Editing a minibinder against Psychrobacter cryohalolentis MsrA

Target, peptide methionine sulfoxide reductase MsrA: MQTIILGGGCFWCTESVFLSVKGVQSVISGYMGGDAVSANYEAVCGGNTGHVEVIKVEFDESIVPLEVILDVFFATHDPTTMDRQGNDVGSQYRSVVFYTDETQKPTIDRTINKLRDMGINVVTEVHPAVEFYQAEDTHQDFFNRNPGQAYCNFAIPPKLAKLRKEFSQYMVS

Starting binder, 64 residues: QRPLTKEEKEEIIYEEANKELDKVADKYYELYKKLGKGSKAFRRSMAKDREKVMKKYQKKLEAL

A model of the two together, with the target as the first chain:
Amino acid sequence: MQTIILGGGCFWCTESVFLSVKGVQSVISGYMGGDAVSANYEAVCGGNTGHVEVIKVEFDESIVPLEVILDVFFATHDPTTMDRQGNDVGSQYRSVVFYTDETQKPTIDRTINKLRDMGINVVTEVHPAVEFYQAEDTHQDFFNRNPGQAYCNFAIPPKLAKLRKEFSQYMVS
Amino acid sequence: QRPLTKEEKEEIIYEEANKELDKVADKYYELYKKLGKGSKAFRRSMAKDREKVMKKYQKKLEAL
């Protein structure tokens, strides 16, 4: 069982992707990189707290290895823009990997180097994990709990379609 | 040539919508870089512009 913390834009989108992956045991949306006082949705939306919208992923590496978790992450968000993810603007949407164990770093570096060798200008930040602040319950499992939400209906289906095409063996039924 | 499935038509609409949403984001990204942060007015203005695009394309999805 390993834990990794990922920022790939709006955490509703990243959450939906990893909830669809076999061997992922837990996906919890939250904030990392700022202080406890500003670890709330309204403050973080201002884009000036130091926080990234992240997901905390707990996964069984015997079912889905870390390399696959990272391949899914980089396939389902744009790692080439600073302080932006697609149509979401702000430092809270930046691409980041927060590792929880130093043994994860060689795999992270290898994954990023593969993308750079393909000509992709990866700007993803890589840091050791710091304090994780869990987002309010209303932000957890958001896409499934809010099927009428317009933003999610445009942002999430293309990511899930790519996941089905490229990672079918790792999709939950 | 076979007709497009509903799913294929939806994918085209999502692609078109996200291109327009990216144009909105381009406008606000340039402003954000100059200001170094987003205000409530900034966020409200961007949300309003995004909502116009999403309403347009939601109508197209409903017409399928």
């Amino acid at each position: 069982m390993q834990t990794i913390i990922l920022g790939g834009g709006c955490f509703w989108c990243t959450e939906s992707v990893f909830l669809s992956v076999k061997g992922v045991q837990s996906v919890i949306s939250g904030y990392m990189g700022g202080d406890a006082v500003s670890a709330n949705y309204e403050a973080v939306c201002g884009g000036n707290t130091g926080h990234v919208e992240v997901i905390k992923v707990e996964f069984d590496e015997s079912i889905v290895p870390l390399e696959v978790i990272l391949d899914v992450f980089f396939a389902t968000h744009d790692p080439t823009t600073m302080d932006r993810q697609g149509n979401d603007v702000g430092s809270q949407y930046r691409s980041v990997v927060f590792y929880t164990d130093e043994t994860q770093k060689p795999t992270i570096d290898r994954t990023i180097n593969k993308l750079r060798d393909m000509g992709i200008n990866v700007v993803t930040e890589v840091h050791p994990a710091v304090e994780f602040y869990q987002a309010e319950d209303t932000h957890q499992d958001f896409f499934n709990r809010n099927p009428g939400q317009a933003y999610c209906n445009f942002a999430i289906p293309p990511k899930l379609a790519k996941l089905r095409k490229e990672f079918s063996q790792y999709m939950v039924s | 040539q076979r007709p497009l499935t509903k799913e294929e038509k939806e994918e085209i609409i999502y692609e078109e919508a996200n291109k327009e949403l990216d144009k909105v984001a381009d406008k606000y990204y340039e402003l954000y870089k100059k200001l170094g942060k987003g205000s409530k007015a900034f966020r409200r203005s961007m949300a309003k512009d995004r909502e116009k695009v999403m309403k347009k394309y939601q109508k197209k999805l409903e017409a399928l």

The site comprised a polar target loop from Met82 to Gln92, a largely hydrophobic helical patch around Tyr151 and Phe154, and an edge running from target Glu42 to Asn48. The binder lay across it as two helices joined by a loop. Structures and outcomes alike were computed, not measured, with binding judged by scoring each predicted interface.

Each candidate was built on the running best, and its edits were dropped unless noted. Below, edited residues are always the binder's, and the partners they touch are the target's.

1. The first candidate had aspartate in place of Ala25, a first-helix residue that rested against target Asn87. It was far inferior to the starting design by the score. No reliable pose emerged, so new contacts could not be read. A larger, charged side chain may not have fitted so close to the target loop.

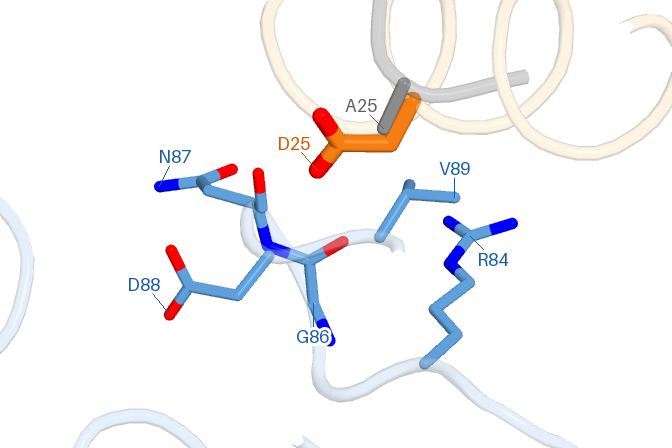
Aspartate in place of Ala25 near target Arg84, Asn87 and Asp88, with the old side chain gray, the new one orange and target residues blue. These views use one predicted model apiece and draw its polar contacts as dashes; the discussion ignores those that don't recur across predictions.

2. Isoleucine went in place of Tyr14, glutamate in place of Ala25 and tyrosine in place of Met54. Tyr14 had touched Phe154 and Pro157, Ala25 had touched Asn87, and Met54 had covered Ala150, Tyr151 and Phe154. Predicted affinity fell steeply, and the binder could not be placed with confidence. Crowding at position 25 was again plausible, though the edits were not separated.

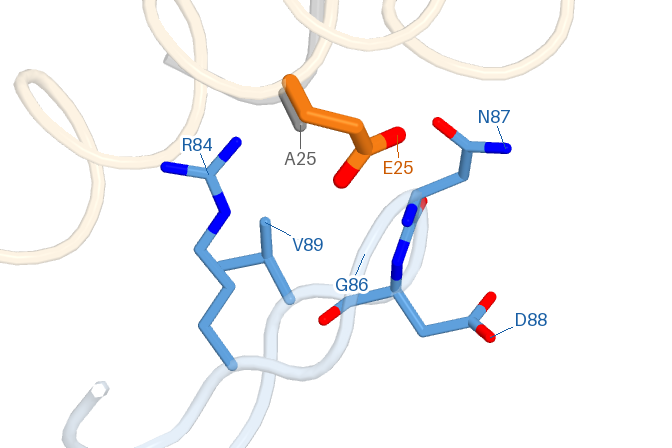
Glutamate in place of Ala25, with target Arg84, Asn87 and Asp88.

3. This candidate carried tryptophan in place of Asp22, glutamine in place of Ala25 and tryptophan in place of Met46. Asp22 had grazed Arg84, Gly86 and Asn87, while Ala25 lay against Asn87 and Met46 against Val89. It underperformed badly in silico, with an uncertain pose. All three edits added bulk facing the target loop, perhaps more than it could accommodate.

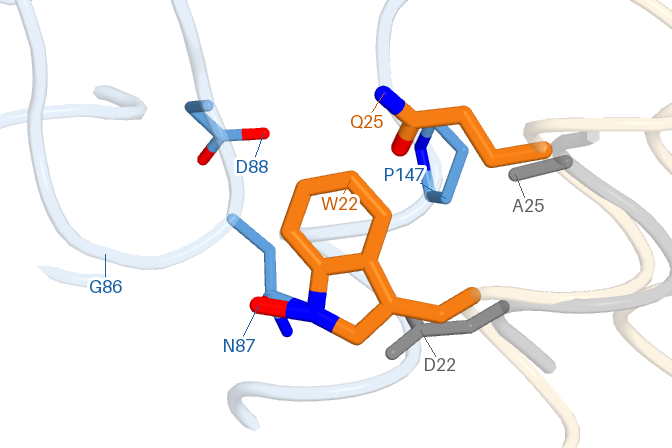
Tryptophan in place of Asp22 and glutamine in place of Ala25, with target Gly86, Asn87, Asp88 and Pro147 and the old binder overlaid on the new pose.

4. The edits were alanine in place of Tyr14, phenylalanine in place of Leu21 and glutamate in place of Asp22. Tyr14 had lain on Phe154 and Pro157, Leu21 had met Asn87, and Asp22 had skimmed the target loop. Predicted affinity was essentially unchanged. Phe21 reached Tyr151 and Phe154 as well as Asn87, and the Glu22 backbone hydrogen-bonded to Asn87, but Ala14 scarcely reached Phe154. Gains and losses may have cancelled.

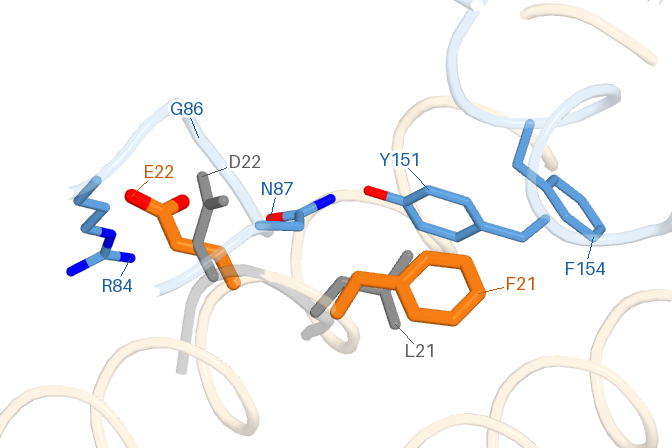
Phenylalanine in place of Leu21 and glutamate in place of Asp22, with target Arg84, Asn87, Tyr151 and Phe154.

5. Leucine went in place of Tyr14, glutamine in place of Asp26 and methionine in place of Gly38. Tyr14 had contacted Phe154 and Pro157, Asp26 had formed a salt bridge with Arg84, and Gly38, in the binder's loop, had brushed target Gly46. Predicted affinity rose sharply, and this became the running best. Leu14 retained Phe154, and Gln26 hydrogen-bonded to Arg84. Met38 settled against target Gly46 and Val89, forming a backbone-to-backbone hydrogen bond with the glycine. This new anchor was a plausible cause, though it was never tested alone.

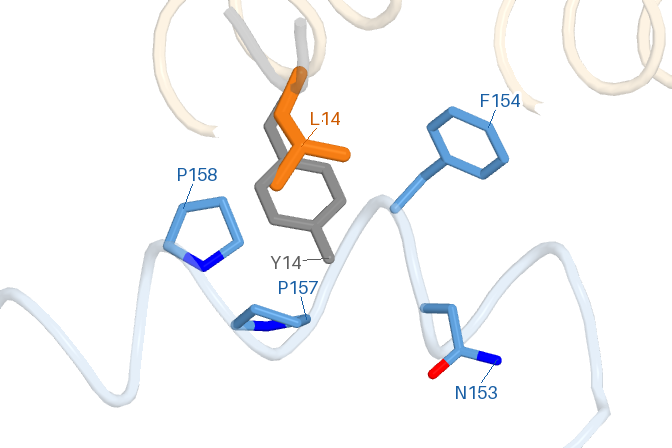
Leucine in place of Tyr14, with target Asn153, Phe154, Pro157 and Pro158.

6. The single edit was leucine in place of Tyr29, which had hydrogen-bonded to the Met82 backbone and lain across Asp83, Arg84 and Val89. The candidate was inferior to the running best by the score. Leu29 kept those packing partners but lost the hydrogen bond, suggesting that the tyrosine's hydroxyl or longer reach mattered.

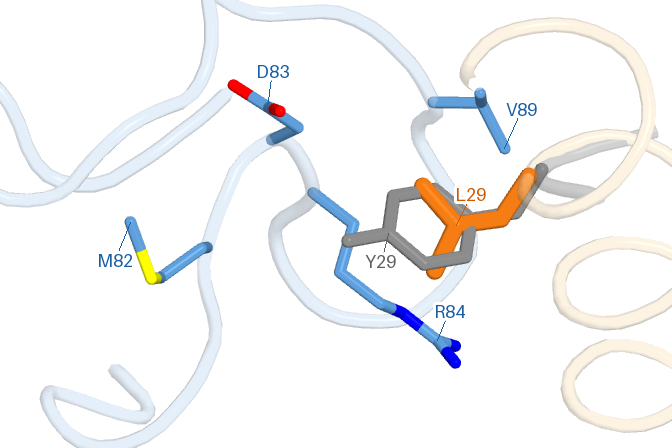
Leucine in place of Tyr29, with target Met82, Asp83, Arg84 and Val89.

7. This candidate had glutamate in place of Asn18, phenylalanine in place of Met38 and alanine in place of Lys40. Asn18 had hydrogen-bonded to Asn87 and the Phe154 backbone, Met38 had held target Gly46 and Val89, and Lys40 had grazed target Glu42. It underperformed by a wide margin in silico. Phe38 preserved the methionine's contacts, but Glu18 bonded only to Asn87. Charged glutamate cannot donate a hydrogen bond to a backbone carbonyl, which may explain part of the drop.

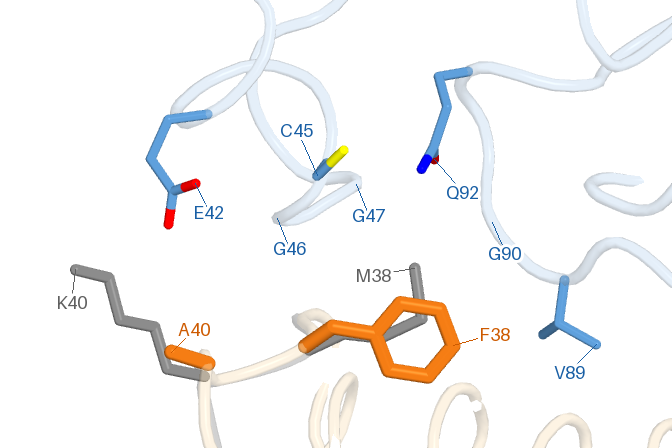
Phenylalanine in place of Met38 and alanine in place of Lys40, with target Glu42, Gly46 and Val89.

8. Valine went in place of Tyr29, glutamine in place of Met38 and leucine in place of Arg43. Tyr29 had bonded to the Met82 backbone, Met38 had covered target Gly46 and Val89, and Arg43 had paired with target Glu42 and touched Cys45. Predicted affinity fell. Gln38 added hydrogen bonds to the Cys45 and Val89 backbones, but losing the Met82 bond and the Glu42 salt bridge probably outweighed them.

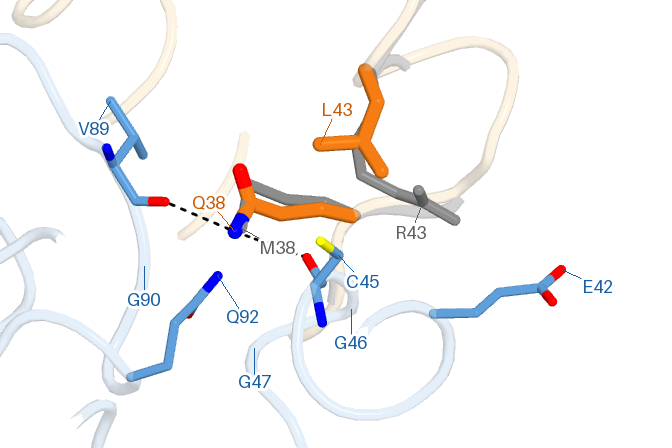
Glutamine in place of Met38 and leucine in place of Arg43, with target Glu42, Cys45, Gly46 and Val89.

9. Leucine was tried in place of Tyr32, which had lain against target Gly47, Val89 and Gly90 and hydrogen-bonded to Gly47 and Ser91. By the score, the result was inferior. Leu32 only brushed Val89, and binder Met38 lost its backbone bond to target Gly46. A flat ring tipped with a hydroxyl seemed better suited to this glycine-rich surface, where backbone is exposed.

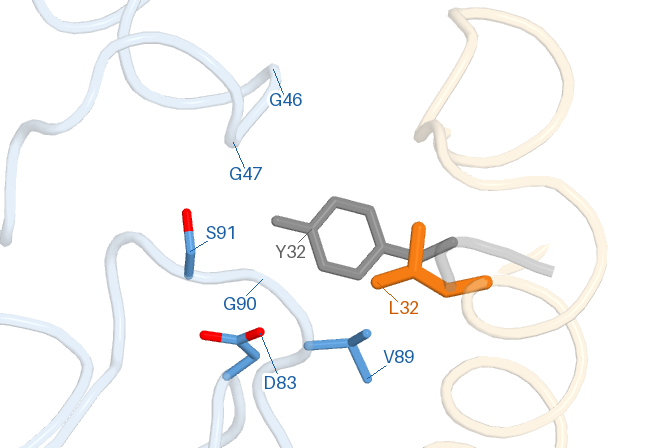
Leucine in place of Tyr32, with target Gly47, Val89, Gly90 and Ser91.

10. The edits were phenylalanine in place of Tyr29, tryptophan in place of Met38 and leucine in place of Met46. All three old residues had touched Val89, with Tyr29 also bonded to Met82 and Met38 to target Gly46. A large fall in predicted affinity followed. The new residues still met Val89, but both hydrogen bonds vanished, and binder Tyr32 lost target Gly47 and Gly90. The missing hydroxyl and the bulky indole may both have contributed.

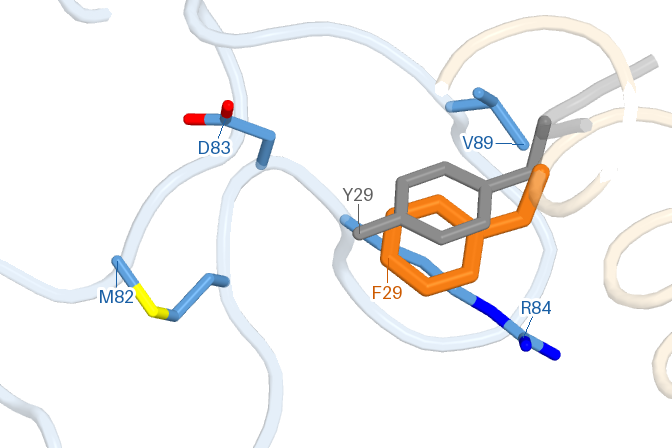
Phenylalanine in place of Tyr29, with target Met82, Asp83, Arg84 and Val89.

11. The single edit was tyrosine in place of Met54, a second-helix residue that had covered Ala150, Tyr151 and Phe154. The candidate outperformed the running best in silico and replaced it. Tyr54 kept the same partners, and binder Arg50 gained a hydrogen bond to the Asn87 backbone. A rigid ring probably fitted this aromatic patch better than a flexible chain. The result also pointed suspicion at the other edits in candidate 2.

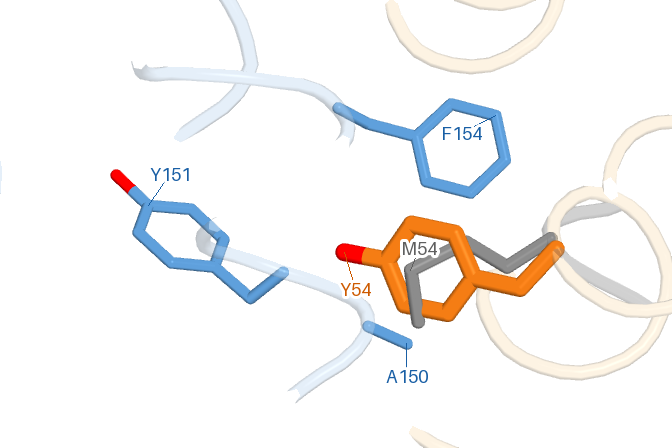
Tyrosine in place of Met54, with target Ala150, Tyr151 and Phe154.

12. Glutamine went in place of Leu21, tyrosine in place of Gln26 and phenylalanine in place of Lys40. The old residues had, respectively, touched Asn87, hydrogen-bonded to Arg84 and grazed target Glu42. This candidate was far inferior by the score. Its pose was too uncertain for contacts to explain why.

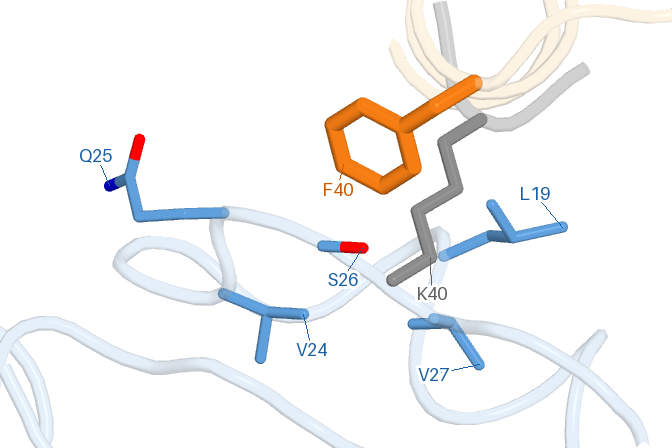
Phenylalanine in place of Lys40, with target Leu19 and Val24 to Val27 and the old binder overlaid on the new pose.

13. This candidate carried tyrosine in place of Leu14, glutamate in place of Met38 and isoleucine in place of Tyr54. Leu14 had touched Phe154 and Pro158, Met38 had held target Gly46 and Val89, and Tyr54 had covered the aromatic patch. Predicted affinity fell heavily. Tyr14 and Ile54 stayed on that patch, but Glu38 made only glancing contacts, and binder Tyr32 lost target Gly47. A negative charge may have been unwelcome among the backbone carbonyls there.

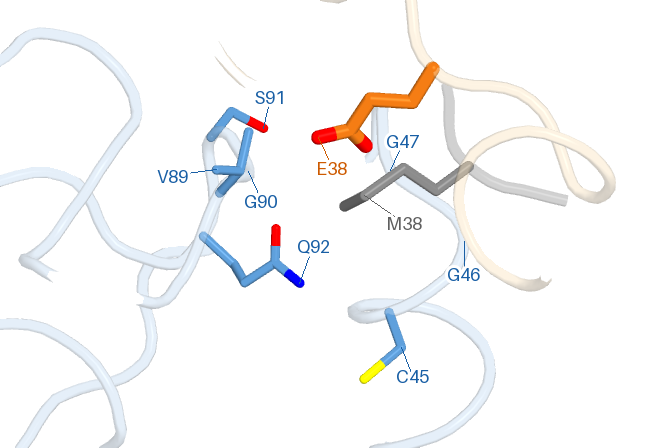
Glutamate in place of Met38, with target Gly46, Gly47 and Val89 to Gln92.

14. Isoleucine went in place of Leu14, glutamine in place of Asn18 and tyrosine in place of Leu21. Leu14 had met Phe154 and Pro158, Asn18 had bridged Asn87 and Phe154, and Leu21 had rested on Asn87. In silico, the candidate greatly underperformed. Ile14 and Gln18 kept only Phe154, while Tyr21 gained Tyr151 and binder Tyr54 lost it. The broken bridge or competition between the rings could have been responsible.

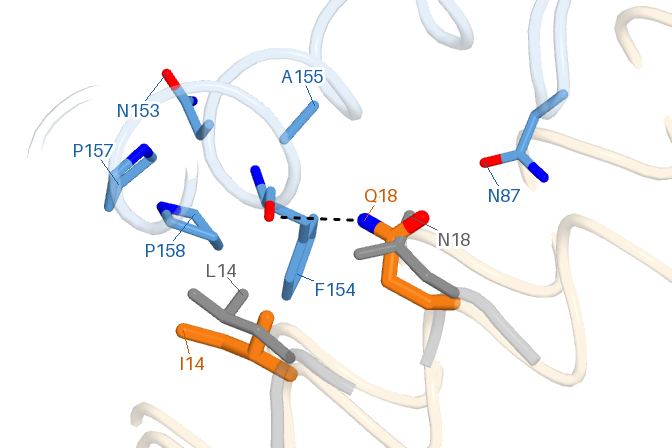
Glutamine in place of Asn18 and isoleucine in place of Leu14, with target Asn87, Phe154 and Pro158.

15. The edits were isoleucine in place of Asn18, lysine in place of Glu20 and methionine in place of Tyr54. Asn18 had linked Asn87 and Phe154, Glu20 had lacked a steady partner, and Tyr54 had covered Ala150, Tyr151 and Phe154. The score marked this candidate as far inferior. Ile18 lost both hydrogen bonds, Lys20 found no partner, and Met54 lacked the Tyr151 contact. Removing the amide probably compounded the cost of undoing candidate 11.

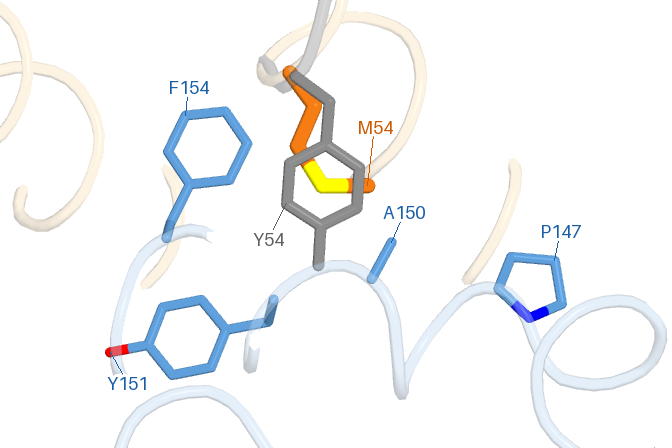
Methionine in place of Tyr54, with target Pro147, Ala150, Tyr151 and Phe154.

16. Lysine went in place of Glu10, asparagine in place of Asp22 and aspartate in place of Gln26. Glu10 had made no lasting contact. Asp22 by now had a salt bridge to Arg84 and a bond from its backbone to Asn87, and Gln26 had hydrogen-bonded to Arg84. Predicted affinity rose slightly, making this the running best. Asn22 bonded to Arg84 and Asn87 through both side chain and backbone, Asp26 took over the salt bridge, and Lys10 stayed unengaged. An amide beside an acid may have suited the loop a little better in this order.

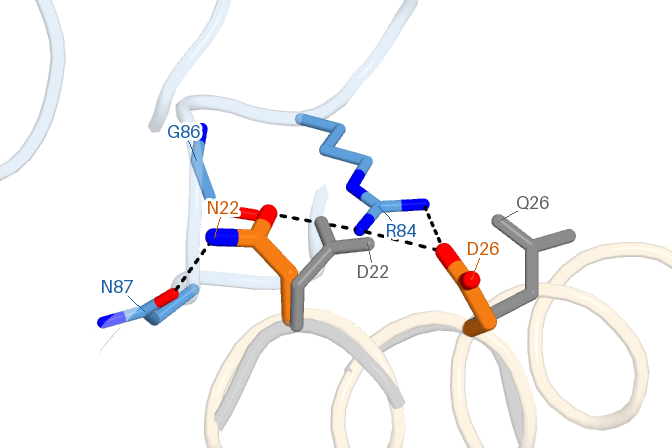
Asparagine in place of Asp22 and aspartate in place of Gln26, with target Arg84, Gly86 and Asn87.

17. This candidate had lysine in place of Leu14, aspartate in place of Asn22 and lysine in place of Met38. Leu14 had touched Phe154 and Pro158, Asn22 had bonded to Arg84 and Asn87, and Met38 had held target Gly46 and Val89. It was about level by the score. Lys14 kept Phe154 and bonded to the Asn153 backbone, while Lys38 retained the methionine's contacts and added bonds to the Cys45 and Val89 backbones. Asp22 kept only its backbone bond to Arg84, possibly offsetting those gains.

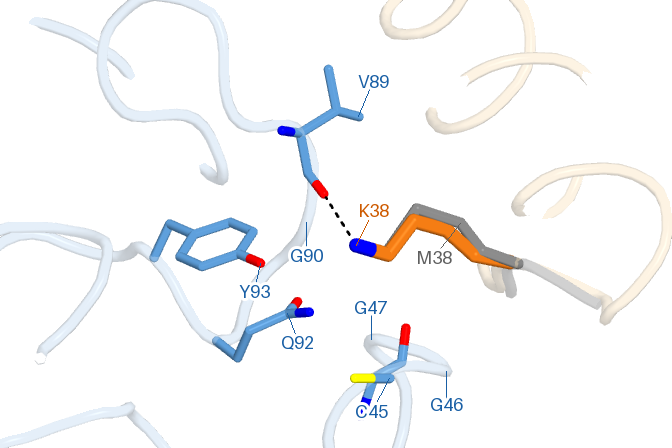
Lysine in place of Met38, with target Cys45, Gly46 and Val89.

18. Tyrosine went in place of Asn18, threonine in place of Asn22 and isoleucine in place of Tyr54. Both asparagines had bonded to Asn87, with Asn18 also reaching Phe154 and Asn22 reaching Arg84, while Tyr54 had covered the aromatic patch. Predicted affinity fell sharply. Tyr18 merely skimmed Gly86 and Asn87, Thr22 kept only its backbone bond to Asn87, and Ile54 lost Ala150. The thinner polar network and reduced packing probably both counted.

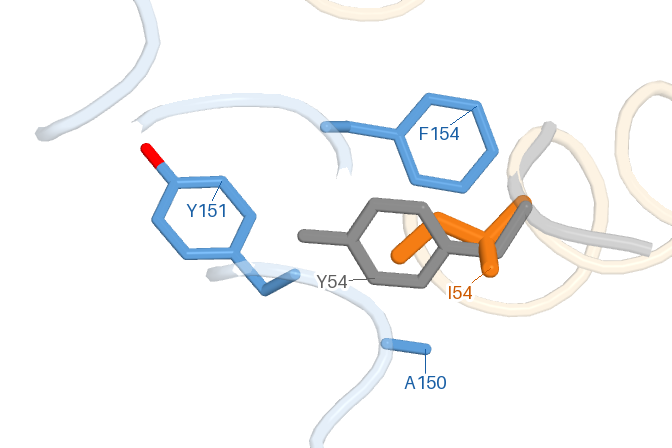
Isoleucine in place of Tyr54, with target Ala150, Tyr151 and Phe154.

19. The edits were glutamine in place of Asn18, isoleucine in place of Met38 and isoleucine in place of Tyr54. Asn18 had bridged Asn87 and Phe154, Met38 had spanned target Gly46 and Val89, and Tyr54 had lain on Ala150, Tyr151 and Phe154. The candidate underperformed severely in silico. Gln18 kept both hydrogen bonds, but Ile38 lost Val89, Ile54 lost Ala150, and the bonds of binder Asn22 rearranged. The branched isoleucines may have lacked the necessary reach.

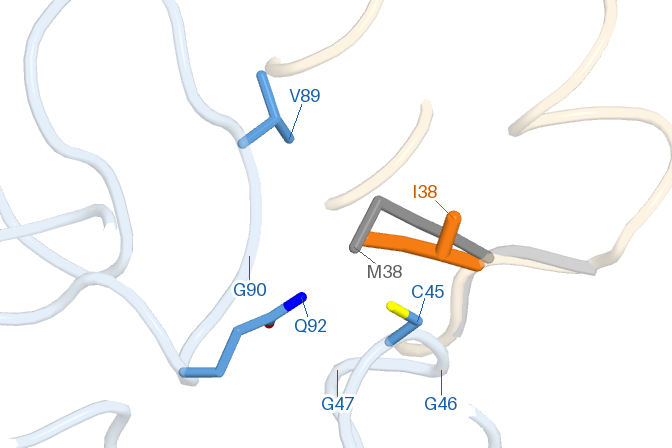
Isoleucine in place of Met38, with target Cys45, Gly46 and Val89.

Candidate 16 was the overall best, far superior to the start by the score and with a confidently predicted interface. It carried Lys10, Leu14, Asn22, Met38 and Tyr54, while position 26 had returned to aspartate.

Final binder: QRPLTKEEKKEIILEEANKELNKVADKYYELYKKLGKMSKAFRRSMAKDREKVYKKYQKKLEAL

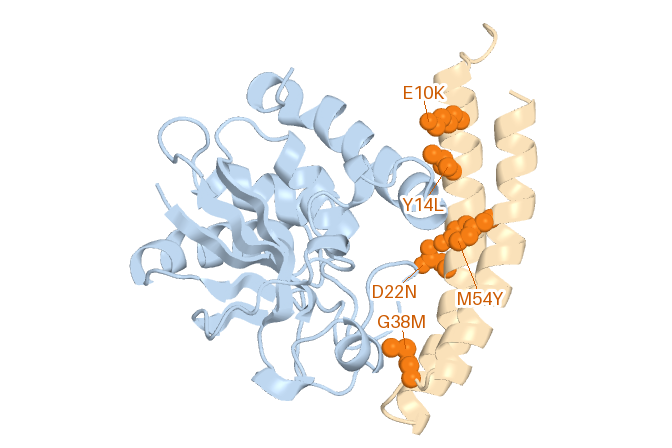
The final complex, with the target pale blue, the binder pale orange and side chains that differ from the start as orange spheres.

Along the target's polar loop, the predictions favored hydrogen-bonding side chains: binder Asn18 bridging Asn87 and the Phe154 backbone, Asn22 and Asp26 engaging Arg84, and Tyr29 and Tyr32 reaching exposed backbone. On the patch around target Phe154, they favored an aromatic ring at binder position 54, supported by Leu14, Ala17, Tyr57 and Leu61. At binder position 38, a long, unbranched side chain such as methionine, or perhaps lysine, suited the space by target Gly46 and Val89. Binder Lys40 and Arg43 paired with target Glu42, and binder Arg50 with Asp88.

Single edits argued against aspartate at binder position 25, where only alanine gave a reliable pose, and against leucine at 29 or 32. Combined edits argued, less directly, against replacing Asn18, putting isoleucine at 54, or placing an acidic, aromatic or branched residue at 38. Overall, the predictions favored close packing that left the hydrogen bonds to the target's backbone intact.